# An antibody Fv against ferrous iron transport protein A

We start with an antibody Fv modelled against ferrous iron transport protein A from Archaea. Its heavy chain (HC) covers a patch of loops and strands, while its light chain (LC) rests against a neighbouring helix. Every structure here is computed, and every verdict on binding comes from prediction rather than measurement.

The target: MNSRYERLSNAPENLELKIVRINSRNPIVRRKLMDLGLLPGTKVKIVRRAPLGDPIEISVKGYQLSLRICEAEHVIVAENGKVKQHDSTSFPKRR

The starting design: VH: EVQLVESGGGLVQPGGSLRLSCATSGFNVGEYWMSWVRQAPGKGLVWIGEVEPYFSGTNYTPSLKDQFTISRDNAKNTLYLQMNSLRAEDTAVYYCTRVDFDDELGTGYYKVYWGQGTLVTVSS VL: DIQMTQSPSSLSASVGDRVTITCRASQDIRKYLNWYQQKPGKAPKLLIYYTSTLQSGVPSRFSGSGSGTDFTFTISSLQPEDIATYYCQQALSDYDTFGQGTKLEIK

Folding the sequences together gives this model.
């Protein structure tokens, strides 16, 4: 089970992944990443890493952006089709 | 229905160890932030620590981190609290919680599900 | 570490009174501040999150305000069922911190 999920910061380059959630206790960090479009269900791919490994450039929603490793480590991903995910259009909601 | 049921409390001698369990149902324990909170009789709430969803990362109240270990068994849908070197001041009701938060649109959304608690008494 | 200080530690009020409890954070926590109610023998119940947002089903006589380091919890007209201990909690940092609690009694 745990091997089916990965932090975006550790993901291989050029592999299409799906965002599962943002794993951060800090609401400011979560808000920032969500404002960048890094929402559950969103497809993402690492396009390249800087020579020292930080930052990484990712492709998301038809555009590219740069993330620091300290940001990307909070983004949890899975390979497309390997893991059942929560509703791709929603975050945890009142039940 | 979300349910959390703590167990394993009881009487333990000073210096002893005890492992508490939190049996969960209605959700997958490995997909949510899970934490432990305690309350000594007549005293306030003390947050102990948490485990992150999907991985095994933990955070603890700094003064408690050497004494307590939180773990999770996803196959049994159960959260654990390992308590070591117990002292009289560790006497408390211990609650497990599931914490949901979602900061979409800056709402600061926060919801907590509580178990009923289990009493640990540290006494000679 | 973010320390949360509640005031007062206890108070008595009459039914119908306006009740005010304050909570001070040792650092700027913006609006990431929650309020809980705990009745004897029961687990705590979240009433207010993000300073001022009422949890579903919470009566409108409860309210919260503040930002930064200074926060206020108010019951506009005290009811008998509001006898409880009230806790603030910061929700900004890597670990949650509760205030020490305010015990509310009816005169």
């Amino acid at each position: 089970m745990n091997s089916r999920y990965e932090r975006l910061s550790n993901a291989p380059e050029n592999l299409e992944l799906k965002i599962v959630r943002i794993n951060s206790r800090n609401p400011i960090v979560r808000r920032k990443l969500m404002d960048l479009g890094l929402l559950p269900g969103t497809k993402v791919k690492i396009v390249r890493r800087a020579p020292l490994g930080d930052p990484i450039e990712i492709s998301v929603k038809g555009y590219q952006l740069s993330l620091r490793i300290c940001e990307a480590e909070h983004v949890i991903v899975a390979e497309n089709g390997k893991v059942k995910q929560h509703d791709s259009t929603s975050f945890p909601k009142r039940r | 229905e979300v349910q959390l049921v703590e167990s394993g409390g009881g009487l333990v001698q000073p210096g002893g160890s005890l492992r508490l369990s939190c049996a969960t149902s209605g959700f997958n324990v490995g997909e949510y932030w899970m934490s432990w909170v305690r309350q000594a009789p007549g005293k306030g709430l003390v947050w102990i620590g948490e485990v992150e969803p999907y991985f095994s990362g933990t955070n603890y109240t700094p003064s408690l981190k050497d004494q307590f270990t939180i773990s999770r068994d996803n196959a049994k849908n159960t959260l654990y609290l390992q308590m070591n070197s117990l002292r009289a001041e560790d006497t408390a009701v211990y609650y497990c919680t599931r914490v949901d938060f979602d900061d979409e649109l800056g709402t600061g959304y926060y919801k907590v599900y509580w178990g009923q608690g289990t009493l640990v008494t540290v006494s000679s | 570490d973010i320390q949360m200080t509640q005031s007062p530690s206890s108070l008595s009020a009459s039914v119908g009174d306006r009740v005010t409890i304050t909570c001070r954070a040792s650092q700027d926590i913006r609006k990431y501040l929650n309020w809980y109610q705990q009745k004897p023998g029961k687990a705590p119940k979240l009433l207010i999150y993000y300073t001022s947002t009422l949890q579903s089903g919470v009566p409108s006589r409860f309210s919260g305000s503040g930002s930064g380091t200074d926060f206020t919890f108010t019951i506009s007209s005290l009811q008998p069922e509001d006898i409880a201990t009230y806790y603030c909690q910061q929700a900004l940092s890597d670990y949650d911190t509760f205030g020490q609690g305010t015990k509310l009694e009816i005169k």

Numbering runs sequentially along each chain, without an antibody numbering scheme. HC E50 and LC D96 form salt bridges with target R25, and HC E52 forms one with target R7. HC Y54 and F55 lie against the target's N-terminal loop and strands, while LC R30, Y32 and L92 cover target P27 and I28.

## Target R25 and the helix beside it

Our first candidate, HC N59R in CDR-H2, is predicted to render the binder neither more nor less potent at binding. The asparagine only grazes target R25, and the arginine finds no lasting partner, so we keep N59.

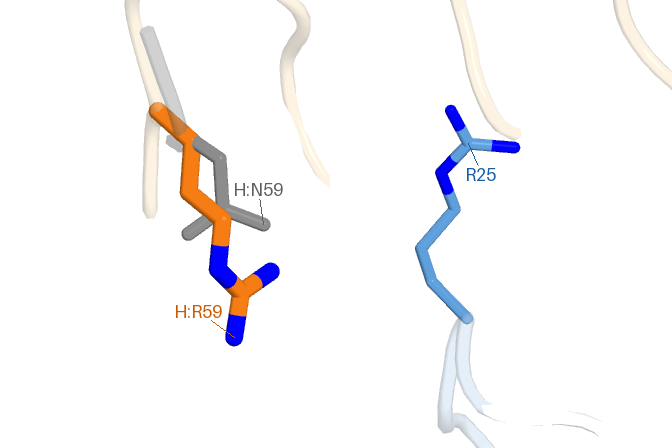
HC N59R near target R25, with the old side chain in gray, the new one in orange and target residues in blue. Dashes in these pictures mark polar contacts in a single prediction; some don't hold up in repeat predictions, and the text doesn't count them.

With LC L92Y in CDR-L3, predicted affinity falls. Leucine sits against both target P27 and I28, whereas tyrosine reaches only I28. A large ring probably fits this nonpolar patch less closely, and leucine stays.

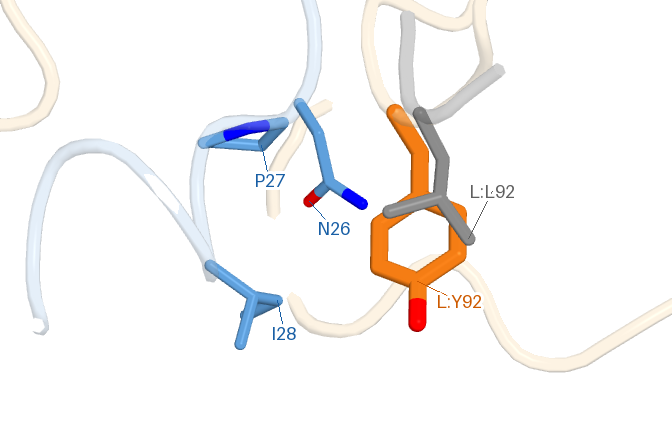
LC L92Y beside target N26, P27 and I28.

## The heavy chain along the strands and N-terminal loop

The next candidate pairs HC E31Q in CDR-H1 with HC Y109E in CDR-H3, and is expected to bind more tightly. Q31 keeps the backbone hydrogen bond to target R21 but leaves target H86. Y109 only brushed target K93, and E109 makes no steady contact. The pose shifts, bringing HC Y54 onto target I76 and LC Y32 onto target I28. That packing may help, though this comparison cannot separate the changes. Both carry forward.

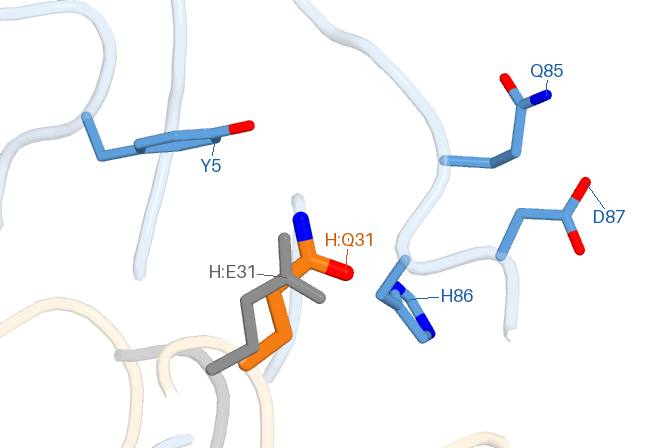
HC E31Q with target Y5, Q85, H86 and D87.

Judged against this new best design, HC F55Y in CDR-H2 weakens predicted binding. Tyrosine gains a hydrogen bond to target E6 and still lies against E6, R7 and I76, but loses target Y5. As the binder moves, HC Q31 loses its bond to target R21 and HC Y54 leaves I76. Accommodating the hydroxyl seems to cost more than it returns, so we keep phenylalanine.

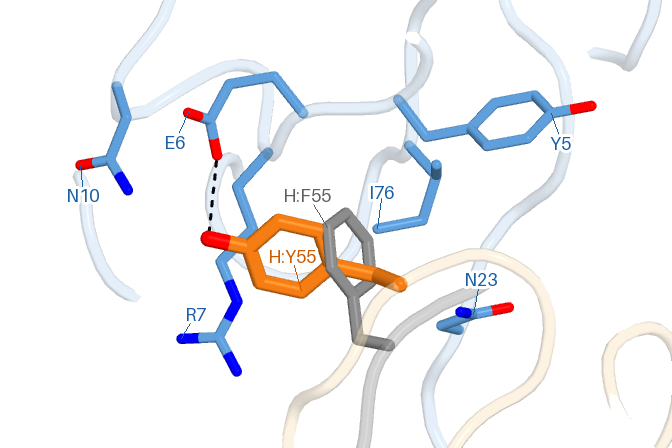
HC F55Y among target Y5, E6, R7 and I76.

Reverting with HC Q31E leaves predicted potency about the same. The bond to target R21 uses the backbone, so either side chain allows it. The pose shifts and HC E104 gains a salt bridge to target R31, without evident benefit. Q31 stays, but we can infer that HC Y109E probably supplied the earlier gain.

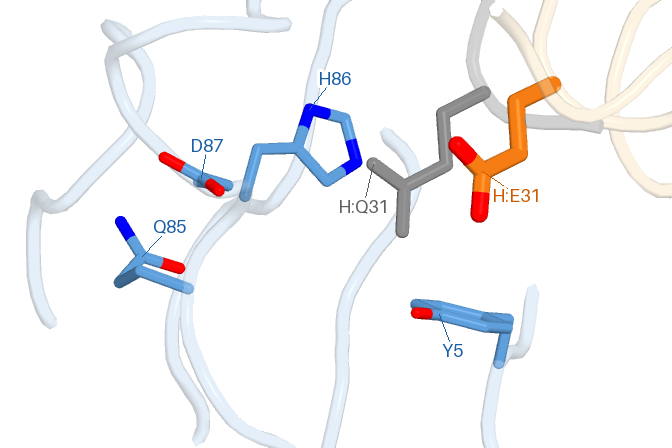
HC Q31E with target Y5, Q85, H86 and D87.

## The CDR3 loops and CDR-H1

After LC Y95F in CDR-L3, computed affinity is essentially unchanged. Either ring just skims target R25, so the hydroxyl appears to matter little, although HC Y54 loses touch with target I76. We retain tyrosine.

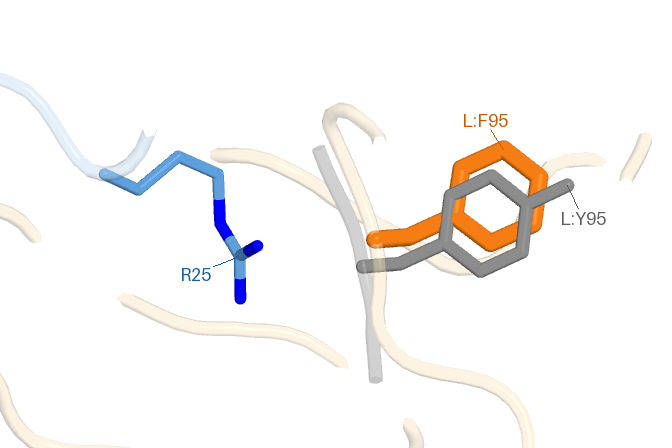
LC Y95F near target R25.

The HC F101I candidate, in CDR-H3, is expected to bind less tightly than the best design so far. Phenylalanine spans target R25 and R30, and a flat ring is a good surface for arginine to lie against. Isoleucine keeps only R25. The pose also moves, costing LC S93 its backbone hydrogen bond to R25 and loosening the packing on target I28 and I76. F101 remains.

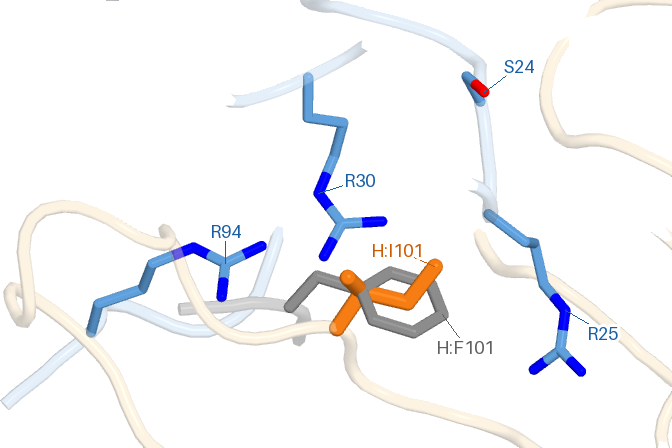
HC F101I with target S24, R25 and R30.

HC F27Y, in CDR-H1, makes no real difference to predicted binding. Phenylalanine has only a glancing contact with target S88, and tyrosine holds nothing steadily. The position looks peripheral, and we leave it as it was.

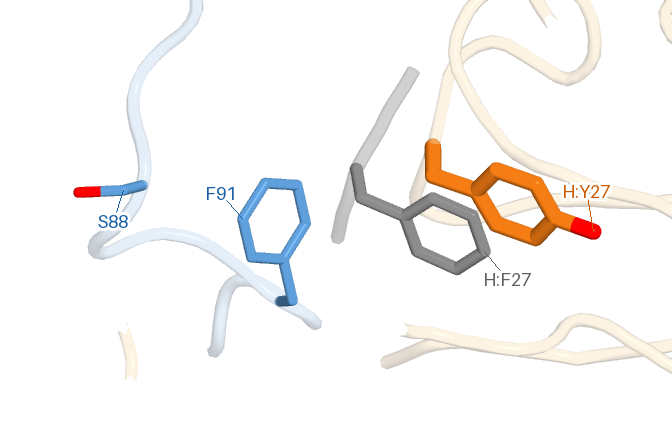
HC F27Y near target S88 and F91.

HC W33Y, in the same loop, renders the binder more potent in the prediction. Tryptophan lies across target N23, S24 and R25, while tyrosine offers a hydrogen bond to the backbone of S24. The shifted pose gives up the contacts of HC Y54 with target I76 and LC Y32 with target I28, so a well-placed bond to this loop plausibly outweighs some packing. Y33 joins the best design so far.

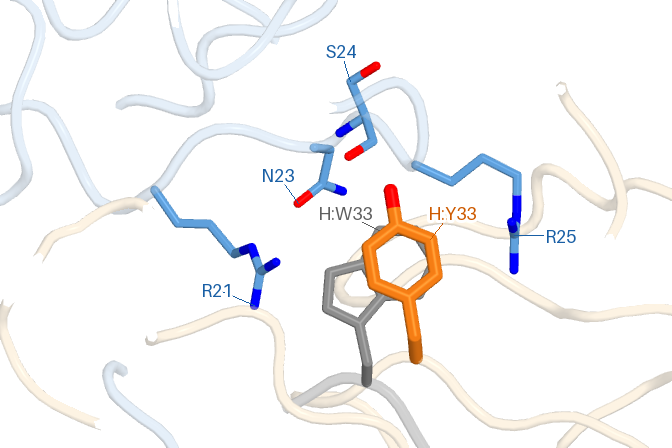
HC W33Y against target R21, N23, S24 and R25.

With HC D100G in CDR-H3, predicted affinity drops sharply. The aspartate has no steady target contact, yet the glycine candidate cannot be placed reliably on the target. Contacts do not explain this, though glycine may loosen the loop that presents HC F101. We keep D100.

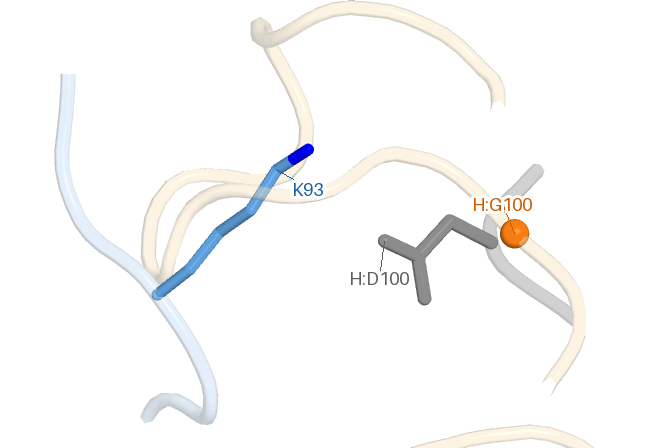
HC D100G near target K93, with the variant laid onto the earlier design's pose.

## From target R7 across to the helix

Taken alone, HC F55L is expected to tighten binding over the best design so far. Phenylalanine here contacts target E6, R7 and I76, and leucine keeps these while adding Y5. The pose shifts and LC S93 loses its backbone bond to target R25. Together with the tyrosine result, this suggests a spot suited to a compact, nonpolar side chain. L55 carries forward.

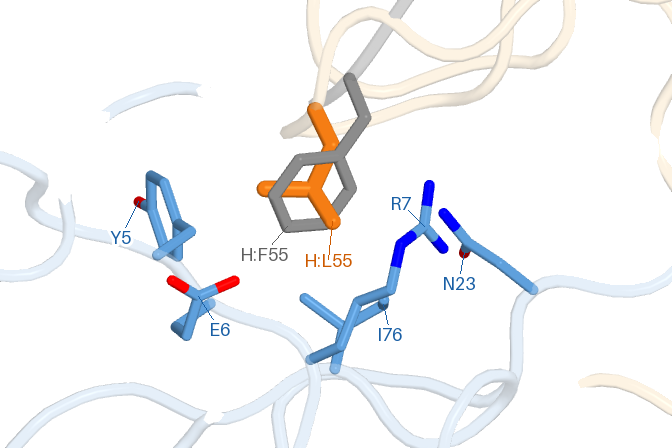
HC F55L among target Y5, E6, R7 and I76.

Judged against that design, HC E52S in CDR-H2 greatly diminishes predicted binding. Glutamate makes both a salt bridge to target R7 and a hydrogen bond to target N23. Serine lacks its charge and reach, which may be why no dependable binding arrangement emerges. E52 stays.

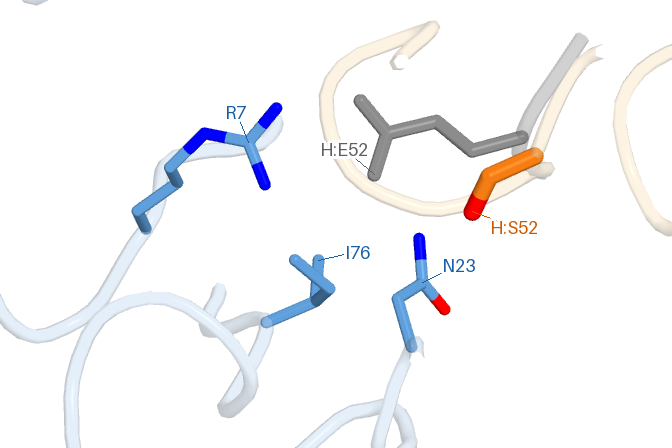
HC E52S with target R7, N23 and I76, the variant laid onto the earlier design's pose.

HC Y33Q is predicted to render the binder far less potent. In the current design, tyrosine rests on target N23 as well as bonding to the S24 backbone. Glutamine can form hydrogen bonds too, but this candidate has no trustworthy pose. Since tryptophan also supports a complex, a large aromatic ring probably matters, and we keep Y33.

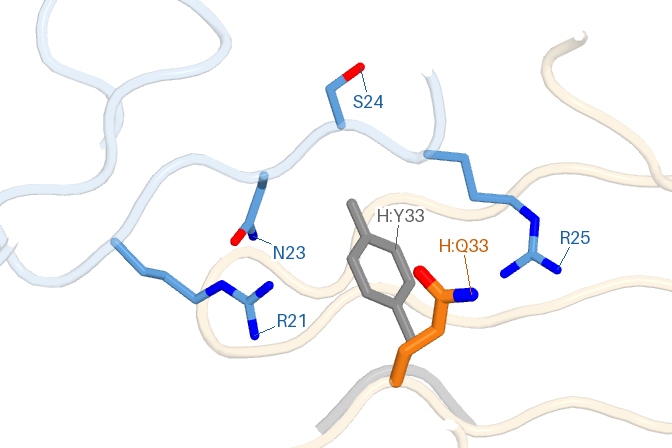
HC Y33Q with target R21, N23, S24 and R25, the variant laid onto the earlier design's pose.

After LC Y32K in CDR-L1 together with LC L92M, predicted affinity is much lower. Both original residues cover target P27 and I28. Lysine keeps P27 and hydrogen-bonds to target N26, while methionine makes no lasting contact. The binder shifts, and HC Y33 comes off target N23. Uncovering the nonpolar patch is a likely cause, though we cannot blame either change alone. Neither is kept.

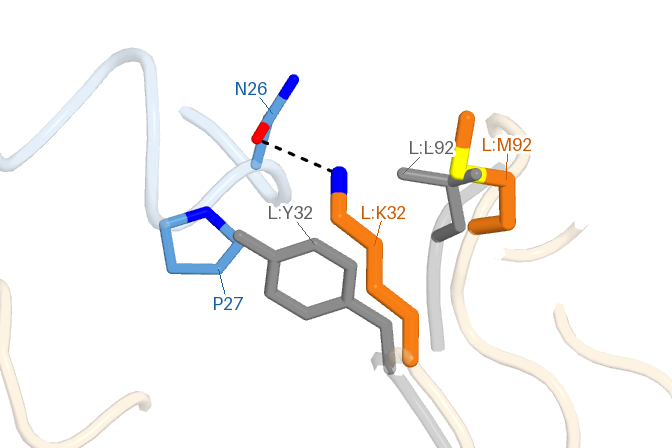
LC Y32K and L92M near target N26 and P27, with the old binder laid onto the new pose.

The candidate combining HC Y33H and HC E52R is expected to bind far less tightly. The original pair holds target R7, N23 and S24, and the new pair yields no reliable placement. Arginine would put a positive charge beside R7, and histidine has less reach than tyrosine, but their effects are not separated here. We discard both.

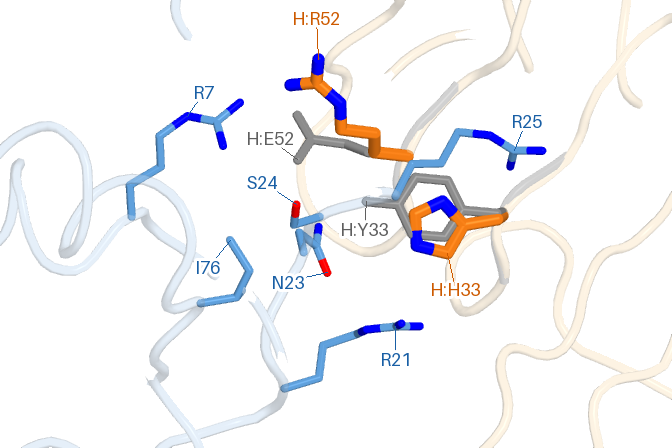
HC Y33H and E52R with target R7, N23, S24 and R25, the variant laid onto the earlier design's pose.

## The whole interface

The best design overall carries HC E31Q, W33Y, F55L and Y109E, with the LC unchanged. It is predicted to bind far better than the start, through a confidently modelled interface.

Its sequence: VH: EVQLVESGGGLVQPGGSLRLSCATSGFNVGQYYMSWVRQAPGKGLVWIGEVEPYLSGTNYTPSLKDQFTISRDNAKNTLYLQMNSLRAEDTAVYYCTRVDFDDELGTGEYKVYWGQGTLVTVSS VL: DIQMTQSPSSLSASVGDRVTITCRASQDIRKYLNWYQQKPGKAPKLLIYYTSTLQSGVPSRFSGSGSGTDFTFTISSLQPEDIATYYCQQALSDYDTFGQGTKLEIK

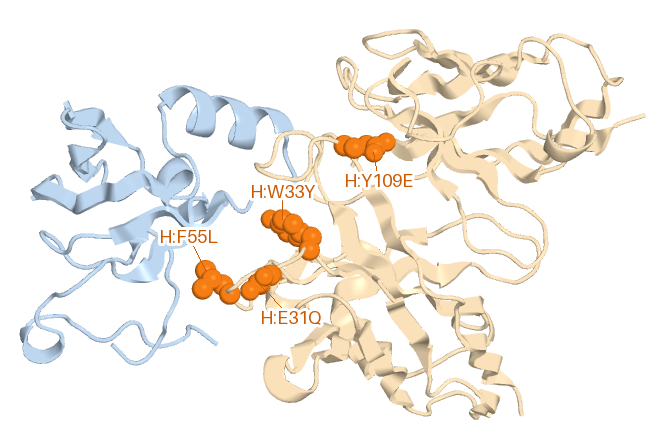
The whole final complex, with the target in pale blue, the binder in pale orange and side chains that differ from the start as orange spheres.

So what does this target want? The predictions favor acidic partners for its arginines, above all HC E52 facing R7. The final model also pairs HC E50 and LC D96 with target R25, HC D103 with target R30 and HC E104 with target R21, though these binder positions are never varied.

Around those charges, the predictions favor a close fit: tyrosine at HC 33 for the N23–S24 loop, compact leucine at HC 55 beside Y5 and I76, phenylalanine at HC 101 across R25 and R30, and LC Y32 and L92 over P27 and I28. Glutamate at HC 109 probably helps indirectly, while the changes at HC 27, 31 and 59 and LC 95 matter little. The predictions argue against losing the acid at HC 52 or the large ring at HC 33 or 101, against tyrosine at HC 55 or LC 92, and against glycine in place of HC D100.